Scientist: The binder covers a mostly helical patch, with neighbouring strands and loops, on the tail completion protein of an uncultured Caudovirales phage.

The target sequence is MSFNDATVIAGLAAHLSAATPPTGYALRAVHSYPPDNLPVVPACVIVPGDDTIGYGASNRQVVLTLNATIYIQPQADLGRKYADLMVWRTWLRDSLINGVTLDGTDAVAQASVVSTAIGNDTWADADYLTISATIEVASVEAINTSA

The starting 72-residue minibinder is SLKDMMMAADLANPLAEFALENKEKGVSYSENMRAARKFAEEFAQKNKDKHGMSDQEVKEFVEEMKGLLRPQ

Predicted complex (target, then binder):
């Protein structure tokens, strides 16, 4: 019955791995957990965040936040690198429109991008430019088997 | 369940790598999701004893994963 964060993360990672990238772009890795380093880029790292839990009379509503961040190298032609981030931003928004739906007997979950952010980050002492998508995975779970 | 969470945690990176390799070979999204479903099923069958899962628990895990791995 309960919503499983780990299966959702696995499904999201598989979806992003399988999704057609923008023409002329390639995602070289998708990590379901933060790796020790990023040996290849562009790479996506998925990190779970907070959840929000609401209760109805016979159900529980859970919104899980996931962050999918694409890392690219900042070297050379910084303006082009920022343009590349805009391409990846659009791809992230579009790839999740039809992406992750859990259509099982116990729960229905929907994933949507609710915001994106450009930034930079250090990973194992290397600097990267980033585009992060904040993804909400909303589900409703029955918590009462009697009516 | 804890068993499902542990199985999924083990599956996640191999599944993503499999899907990425397929995409690089030119496999369509829909065919990739069908292959990913089979990969997840085989992975769960192969590793069921590691997580103490019965055949029924594996079947339920696989159906959950199939819901997340939709061809279209």
């Amino acid at each position: 019955m309960s919503f499983n964060d780990a299966t959702v993360i696995a499904g999201l990672a598989a979806h992003l791995s399988a999704a057609t990238p923008p023409t002329g772009y390639a995602l070289r890795a998708v990590h379901s957990y933060p790796p020790d380093n990023l040996p290849v880029v562009p790479a996506c790292v998925i990190v779970p965040g907070d959840d929000t839990i609401g209760y109805g009379a016979s159900n529980r509503q859970v919104v899980l936040t996931l962050n999918a961040t694409i890392y690219i190298q900042p070297q050379a032609d910084l303006g082009r690198k920022y343009a590349d981030l805009m391409v990846w931003r659009t791809w992230l928004r579009d790839s999740l429109i039809n992406g992750v739906t859990l259509d099982g007997t116990d729960a229905v979950a929907q994933a949507s991008v609710v915001s994106t952010a450009i930034g930079n980050d250090t990973w194992a002492d290397a600097d990267y430019l980033t585009i992060s998508a904040t993804i909400e995975v909303a589900s409703v779970e029955a918590i009462n088997t009697s009516a | 369940s804890l068993k499902d969470m542990m199985m999924a945690a083990d599956l996640a990176n191999p599944l993503a790598e499999f899907a990425l390799e397929n995409k690089e070979k030119g496999v369509s999204y829909s065919e990739n999701m069908r292959a990913a479903r089979k990969f997840a099923e085989e992975f769960a069958q192969k590793n069921k004893d590691k997580h103490g899962m019965s055949d029924q628990e594996v079947k339920e895990f696989v159906e959950e994963m199939k819901g997340l791995l939709r061809p279209q």

How do they meet?

Colleague: Every structure and binding effect here is computed, and none is measured. The binder's first helix runs past target A6, A10, A13 and S17. Its second offers Y29 to target H15, while its third helix and tail cover target T7, V8, L102 and D103.

Scientist: What does the binder variant D4→L/A19→F/L20→Q do?

Colleague: It brings a large predicted loss, with no reliable binding pose. In the first helix, L20 originally rests on target S17, R28 and A29. Polar glutamine may suit that patch poorly, or phenylalanine may crowd its neighbours.

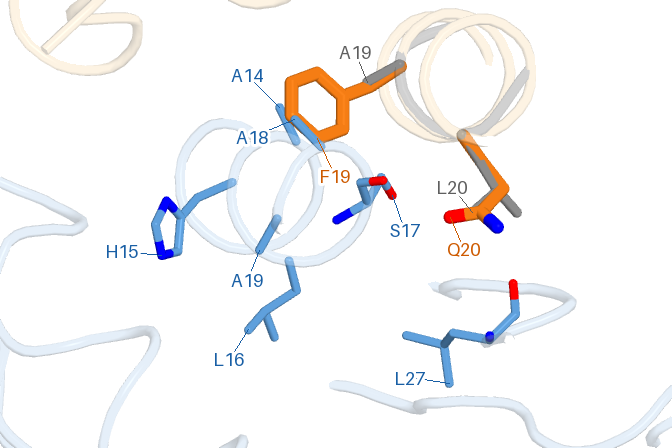
L20→Q/A19→F is overlaid on the earlier pose near target A14, S17 and L27, with old side chains gray, new ones orange and target residues blue. The close-ups each come from a single predicted structure, whose polar contacts are dashed; some don't hold up in repeat predictions, and the text doesn't count them.

Scientist: And K23→W/G67→W?

Colleague: The predicted effect is strongly negative, and the binder's placement becomes uncertain. K23 normally hydrogen-bonds to the target backbone at S17 and A19, while G67 skims target D103. Either site may lack room for tryptophan.

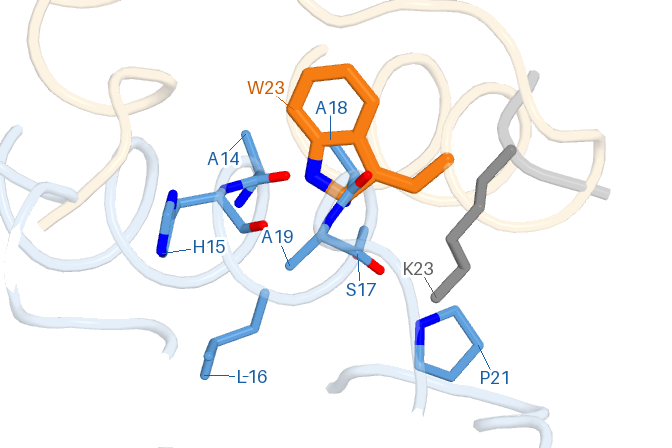
K23→W is overlaid on the earlier pose beside target S17, A19 and P21.

Scientist: What about D4→E/A12→G/A16→F?

Colleague: Another large predicted loss, without a dependable pose. The two alanines lie against target A10 and A13. Glycine could loosen the helix, and phenylalanine could prop it off the surface.

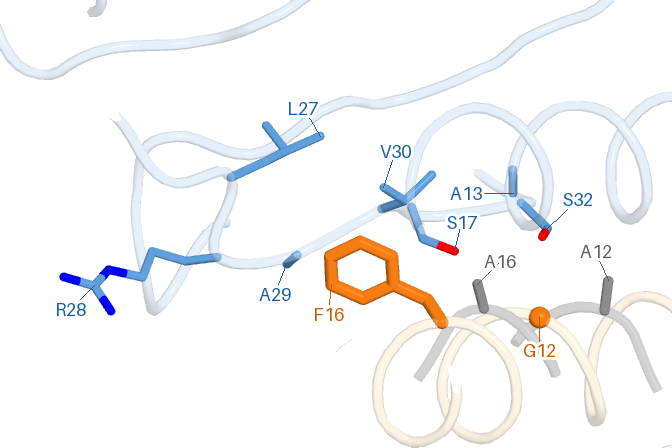
A16→F/A12→G appears with target A13, S17, V30 and S32.

Scientist: How does M5→W/L68→Q fare?

Colleague: The predicted effect is positive, making this the incumbent, the design later variants build on. W5 settles on target A6, which methionine only grazes. Q68 keeps leucine's contacts with target T7, V8 and L102, adding hydrogen bonds to target H15 through its own backbone and to the backbone of target D103. Either replacement could be responsible.

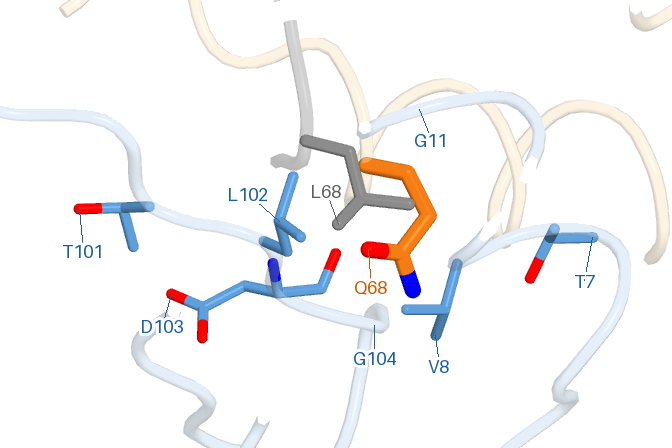
L68→Q is shown among target T7, V8, L102 and D103.

Scientist: What happens with A16→N/M65→E/L69→I?

Colleague: The predicted loss is large, and no trustworthy pose emerges. M65 in the third helix covers target T7 and A10, so glutamate might bury a charge there, though the other replacements could also contribute.

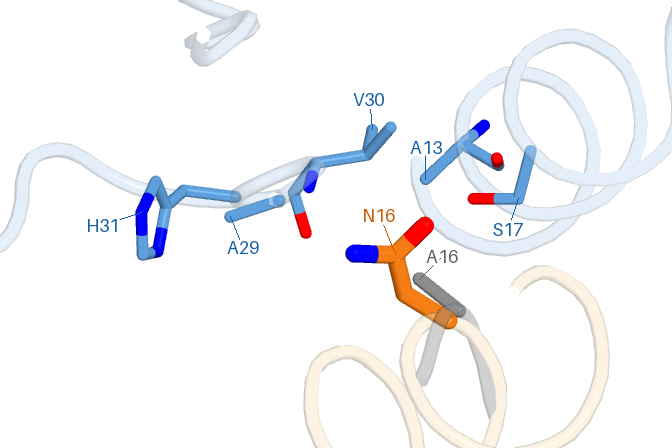
A16→N is overlaid on the earlier pose near target A13, S17 and V30.

Scientist: And A19→V/E64→Q/Q68→L?

Colleague: The predicted effect is negative. V19 gains packing on target A14, S17 and A18, and Q64 adds a hydrogen bond to target N4. However, L68 gives up target V8 and a bond to target D103, while binder A16, M33 and M65 lose contacts, perhaps outweighing the additions.

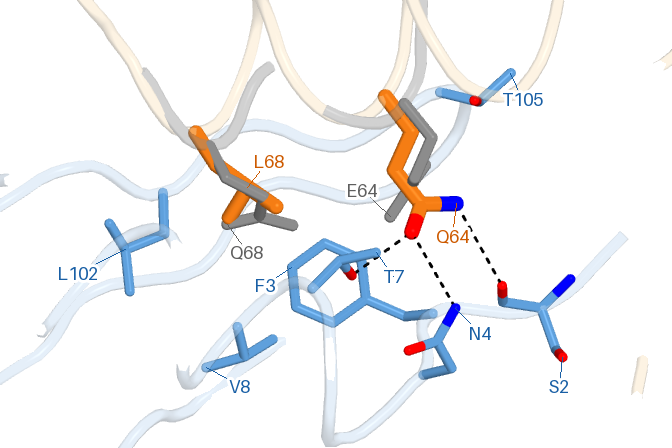
Q68→L/E64→Q appears with target N4, T7, V8 and L102.

Scientist: What about L20→M/E64→Q/Q68→L?

Colleague: The prediction is essentially unchanged, so the incumbent stays. M20 trades target R28 for L27 and A29, and Q64 retains the bond to target T7. The new packing may offset lost hydrogen bonds to target D103.

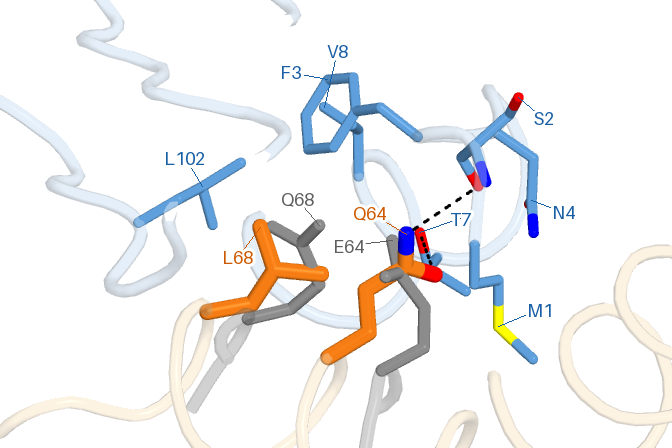
Q68→L/E64→Q is drawn beside target T7, V8 and L102.

Scientist: What comes of D4→E/N13→D?

Colleague: The predicted effect is neutral, and neither is kept. E4, like aspartate, only brushes target N4. D13 adds a hydrogen bond to target S32, but binder M33 and Q68 lose contacts with target H15.

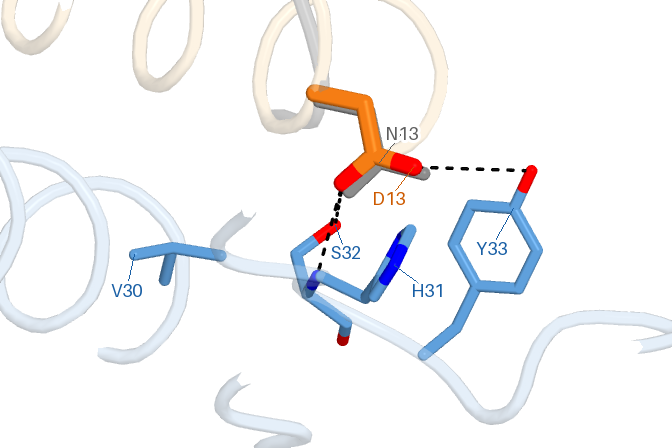
N13→D is shown with target V30, H31, S32 and Y33.

Scientist: And D4→E/A16→T?

Colleague: That gives a large predicted loss. T16 reaches target V30, packing against it and bonding to its backbone, but loses alanine's backbone bond to target S17. Binder M33 and Q68 again lose target H15. These contacts don't readily explain so large a drop.

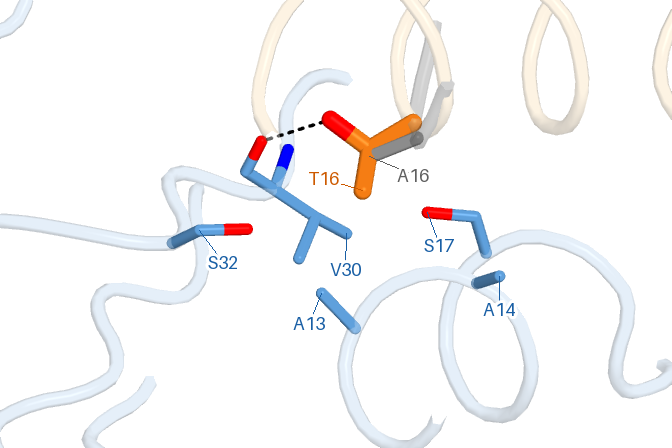
A16→T appears among target A13, S17 and V30.

Scientist: How about N13→H/A16→I/G67→N?

Colleague: The predicted effect is sharply negative, leaving the pose unresolved. In the incumbent, N13 bonds to the backbone of target S32, and G67 to that of target D103. The replacements may disturb these bonds or crowd target A13.

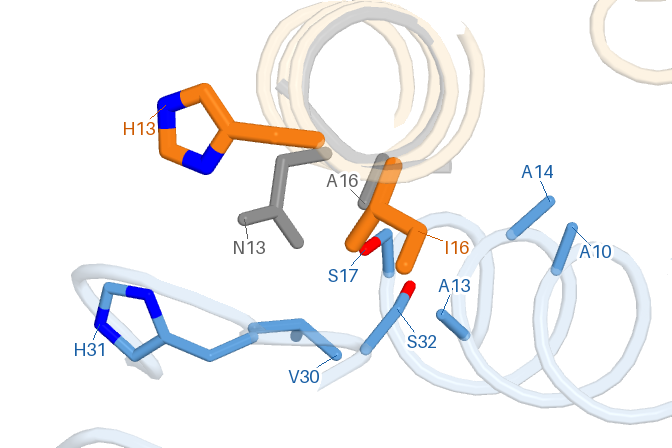
A16→I/N13→H is overlaid on the earlier pose near target A13, V30 and S32.

Scientist: What does D4→E/A16→T/A19→I do?

Colleague: It yields a predicted gain and becomes the incumbent. I19 presses against target A14, S17 and A18, which alanine hardly reaches. Only A19→I distinguishes this from D4→E/A16→T, so isoleucine earns the credit in this setting. Valine touches the same residues in a losing variant, so fuller packing or the accompanying replacements may matter.

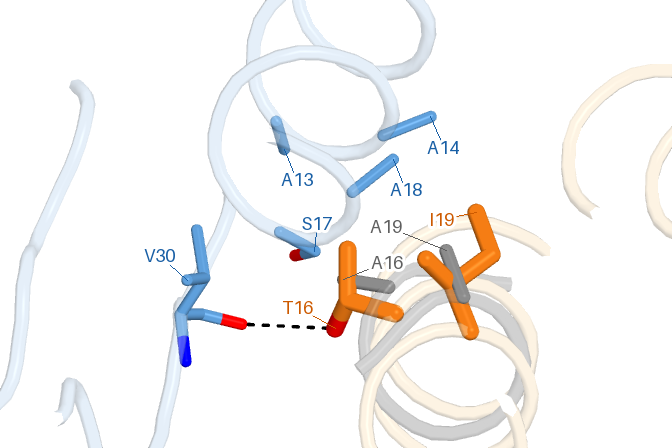
A16→T/A19→I is shown against target A13, A14, S17, A18 and V30.

Scientist: And A12→S/L20→F/E64→Q?

Colleague: The predicted effect is positive, and all three join the incumbent. S12 exchanges packing on target A10 for a hydrogen bond to target S32, as binder N13 loses its bond there. F20 extends leucine's coverage of target S17 and A29 to L27, R28 and V30, plausibly a good bed for a broad ring. Q64 shifts from target T7 to M1 and N4. Their contributions can't be separated.

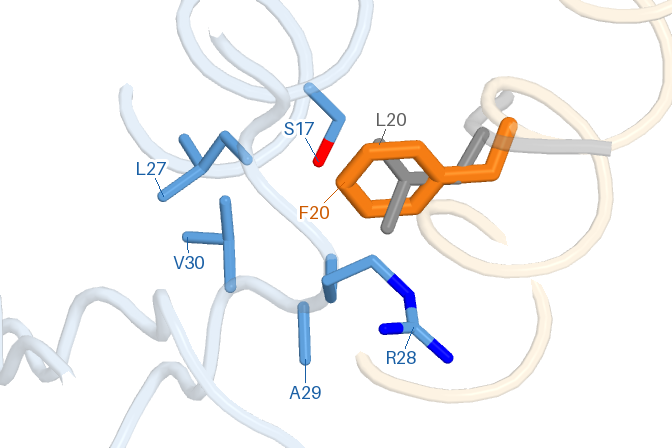
L20→F appears with target S17, L27, R28, A29 and V30.

Scientist: What about Q56→E/G67→N/R70→K?

Colleague: A predicted loss follows. Binder position 56 makes no lasting contact either way. N67 loses glycine's backbone bond to target D103. K70, though still positively charged, loses arginine's salt bridge to that residue and its packing on target T101 and V108, suggesting that charge alone is insufficient.

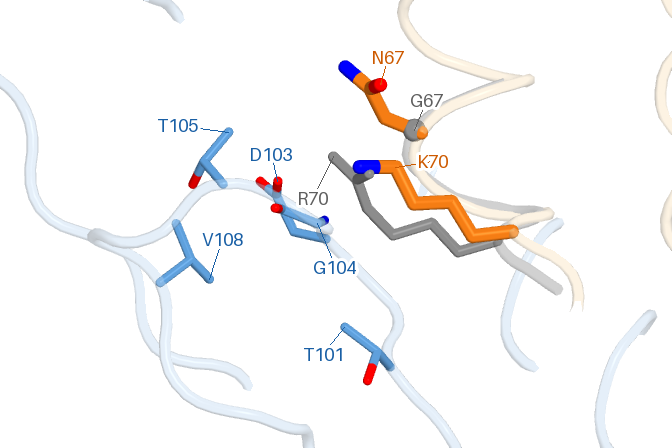
R70→K/G67→N is drawn near target T101, D103 and V108.

Scientist: How does N13→D/S30→E/G67→N fare?

Colleague: Its predicted effect is strongly negative. D13 only grazes target S32, and E30 finds no stable partner. Both N67 and Q68 lose bonds to target D103. Asparagine may distort a backbone shape that glycine permits, though the added negative charges could matter too.

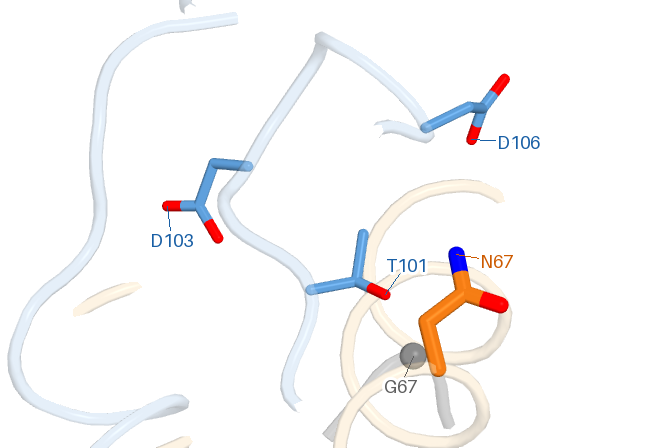
G67→N is shown beside target T101, D103 and D106.

Scientist: And Y29→L/G67→R/Q68→H?

Colleague: The result is a large predicted loss. H68 adds hydrogen bonds to target T7 and L102, but R67 loses the backbone bond to target D103. L29, lacking tyrosine's ring and hydroxyl, no longer packs against or bonds to target H15. The new bonds apparently cannot compensate.

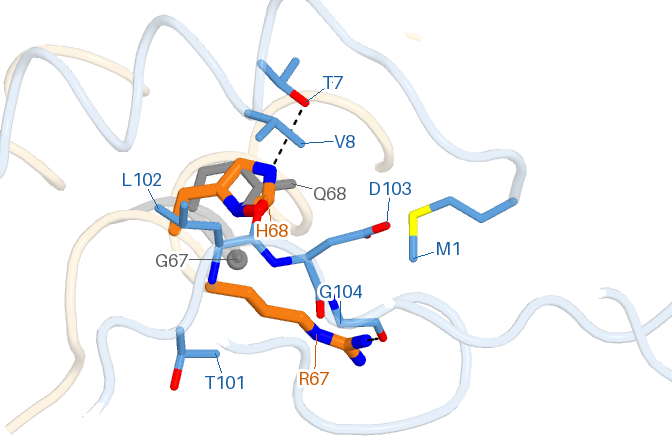
Q68→H/G67→R appears among target T7, L102, D103 and G104.

Scientist: What happens with Y29→E/G67→L/Q68→Y?

Colleague: Here too the predicted loss is large. E29 loses target H15, and neither L67 nor Y68 bonds to target D103. Y68 keeps target T7 and V8 but swaps L102 for A109, perhaps because its ring cannot sit where glutamine does.

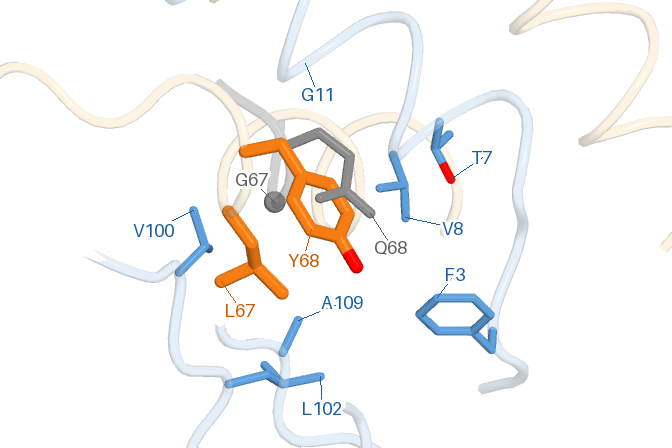
Q68→Y/G67→L is drawn with target T7, V8, L102 and A109.

Scientist: Which design comes out best overall?

Colleague: The incumbent carrying D4→E/M5→W/A12→S/A16→T/A19→I/L20→F/E64→Q/L68→Q, with a large predicted gain over the start and a confidently modelled interface.

Its sequence is SLKEWMMAADLSNPLTEFIFENKEKGVSYSENMRAARKFAEEFAQKNKDKHGMSDQEVKEFVEQMKGQLRPQ

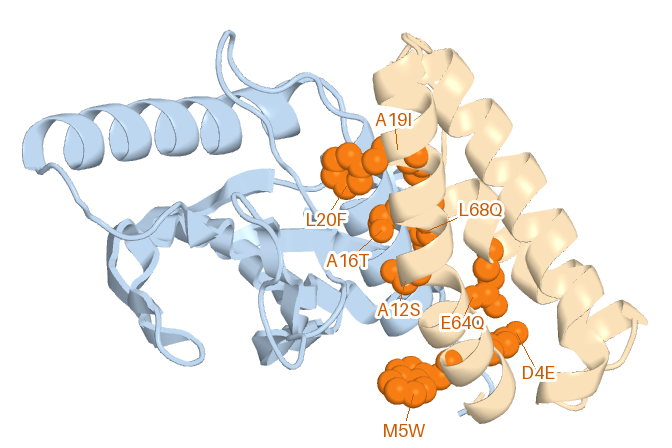
The whole final complex shows the target in pale blue and the binder in pale orange, with side chains that differ from the start as orange spheres.

Scientist: So what does this target want from a binder?

Colleague: The predictions favor hydrophobic packing along the binder's first helix: isoleucine at 19 against target A14, S17 and A18, phenylalanine at 20 over target L27 to V30, and tryptophan at 5 on target A6. Only isoleucine's contribution is isolated. Small side chains suit binder positions 12 and 16, with threonine at 16 favored only alongside I19.

Around that packing, they favor polar anchors: binder K23 on the target backbone, Y29 on target H15, and G67, Q68 and R70 gathered around target D103. Binder F61 and M65 supply nonpolar cover for target T7.

They disfavor variants that replace binder G67, K23, Y29 or R70, enlarge position 16 beyond threonine, or put glutamate at 65, although each warning rests on replacements made in combination.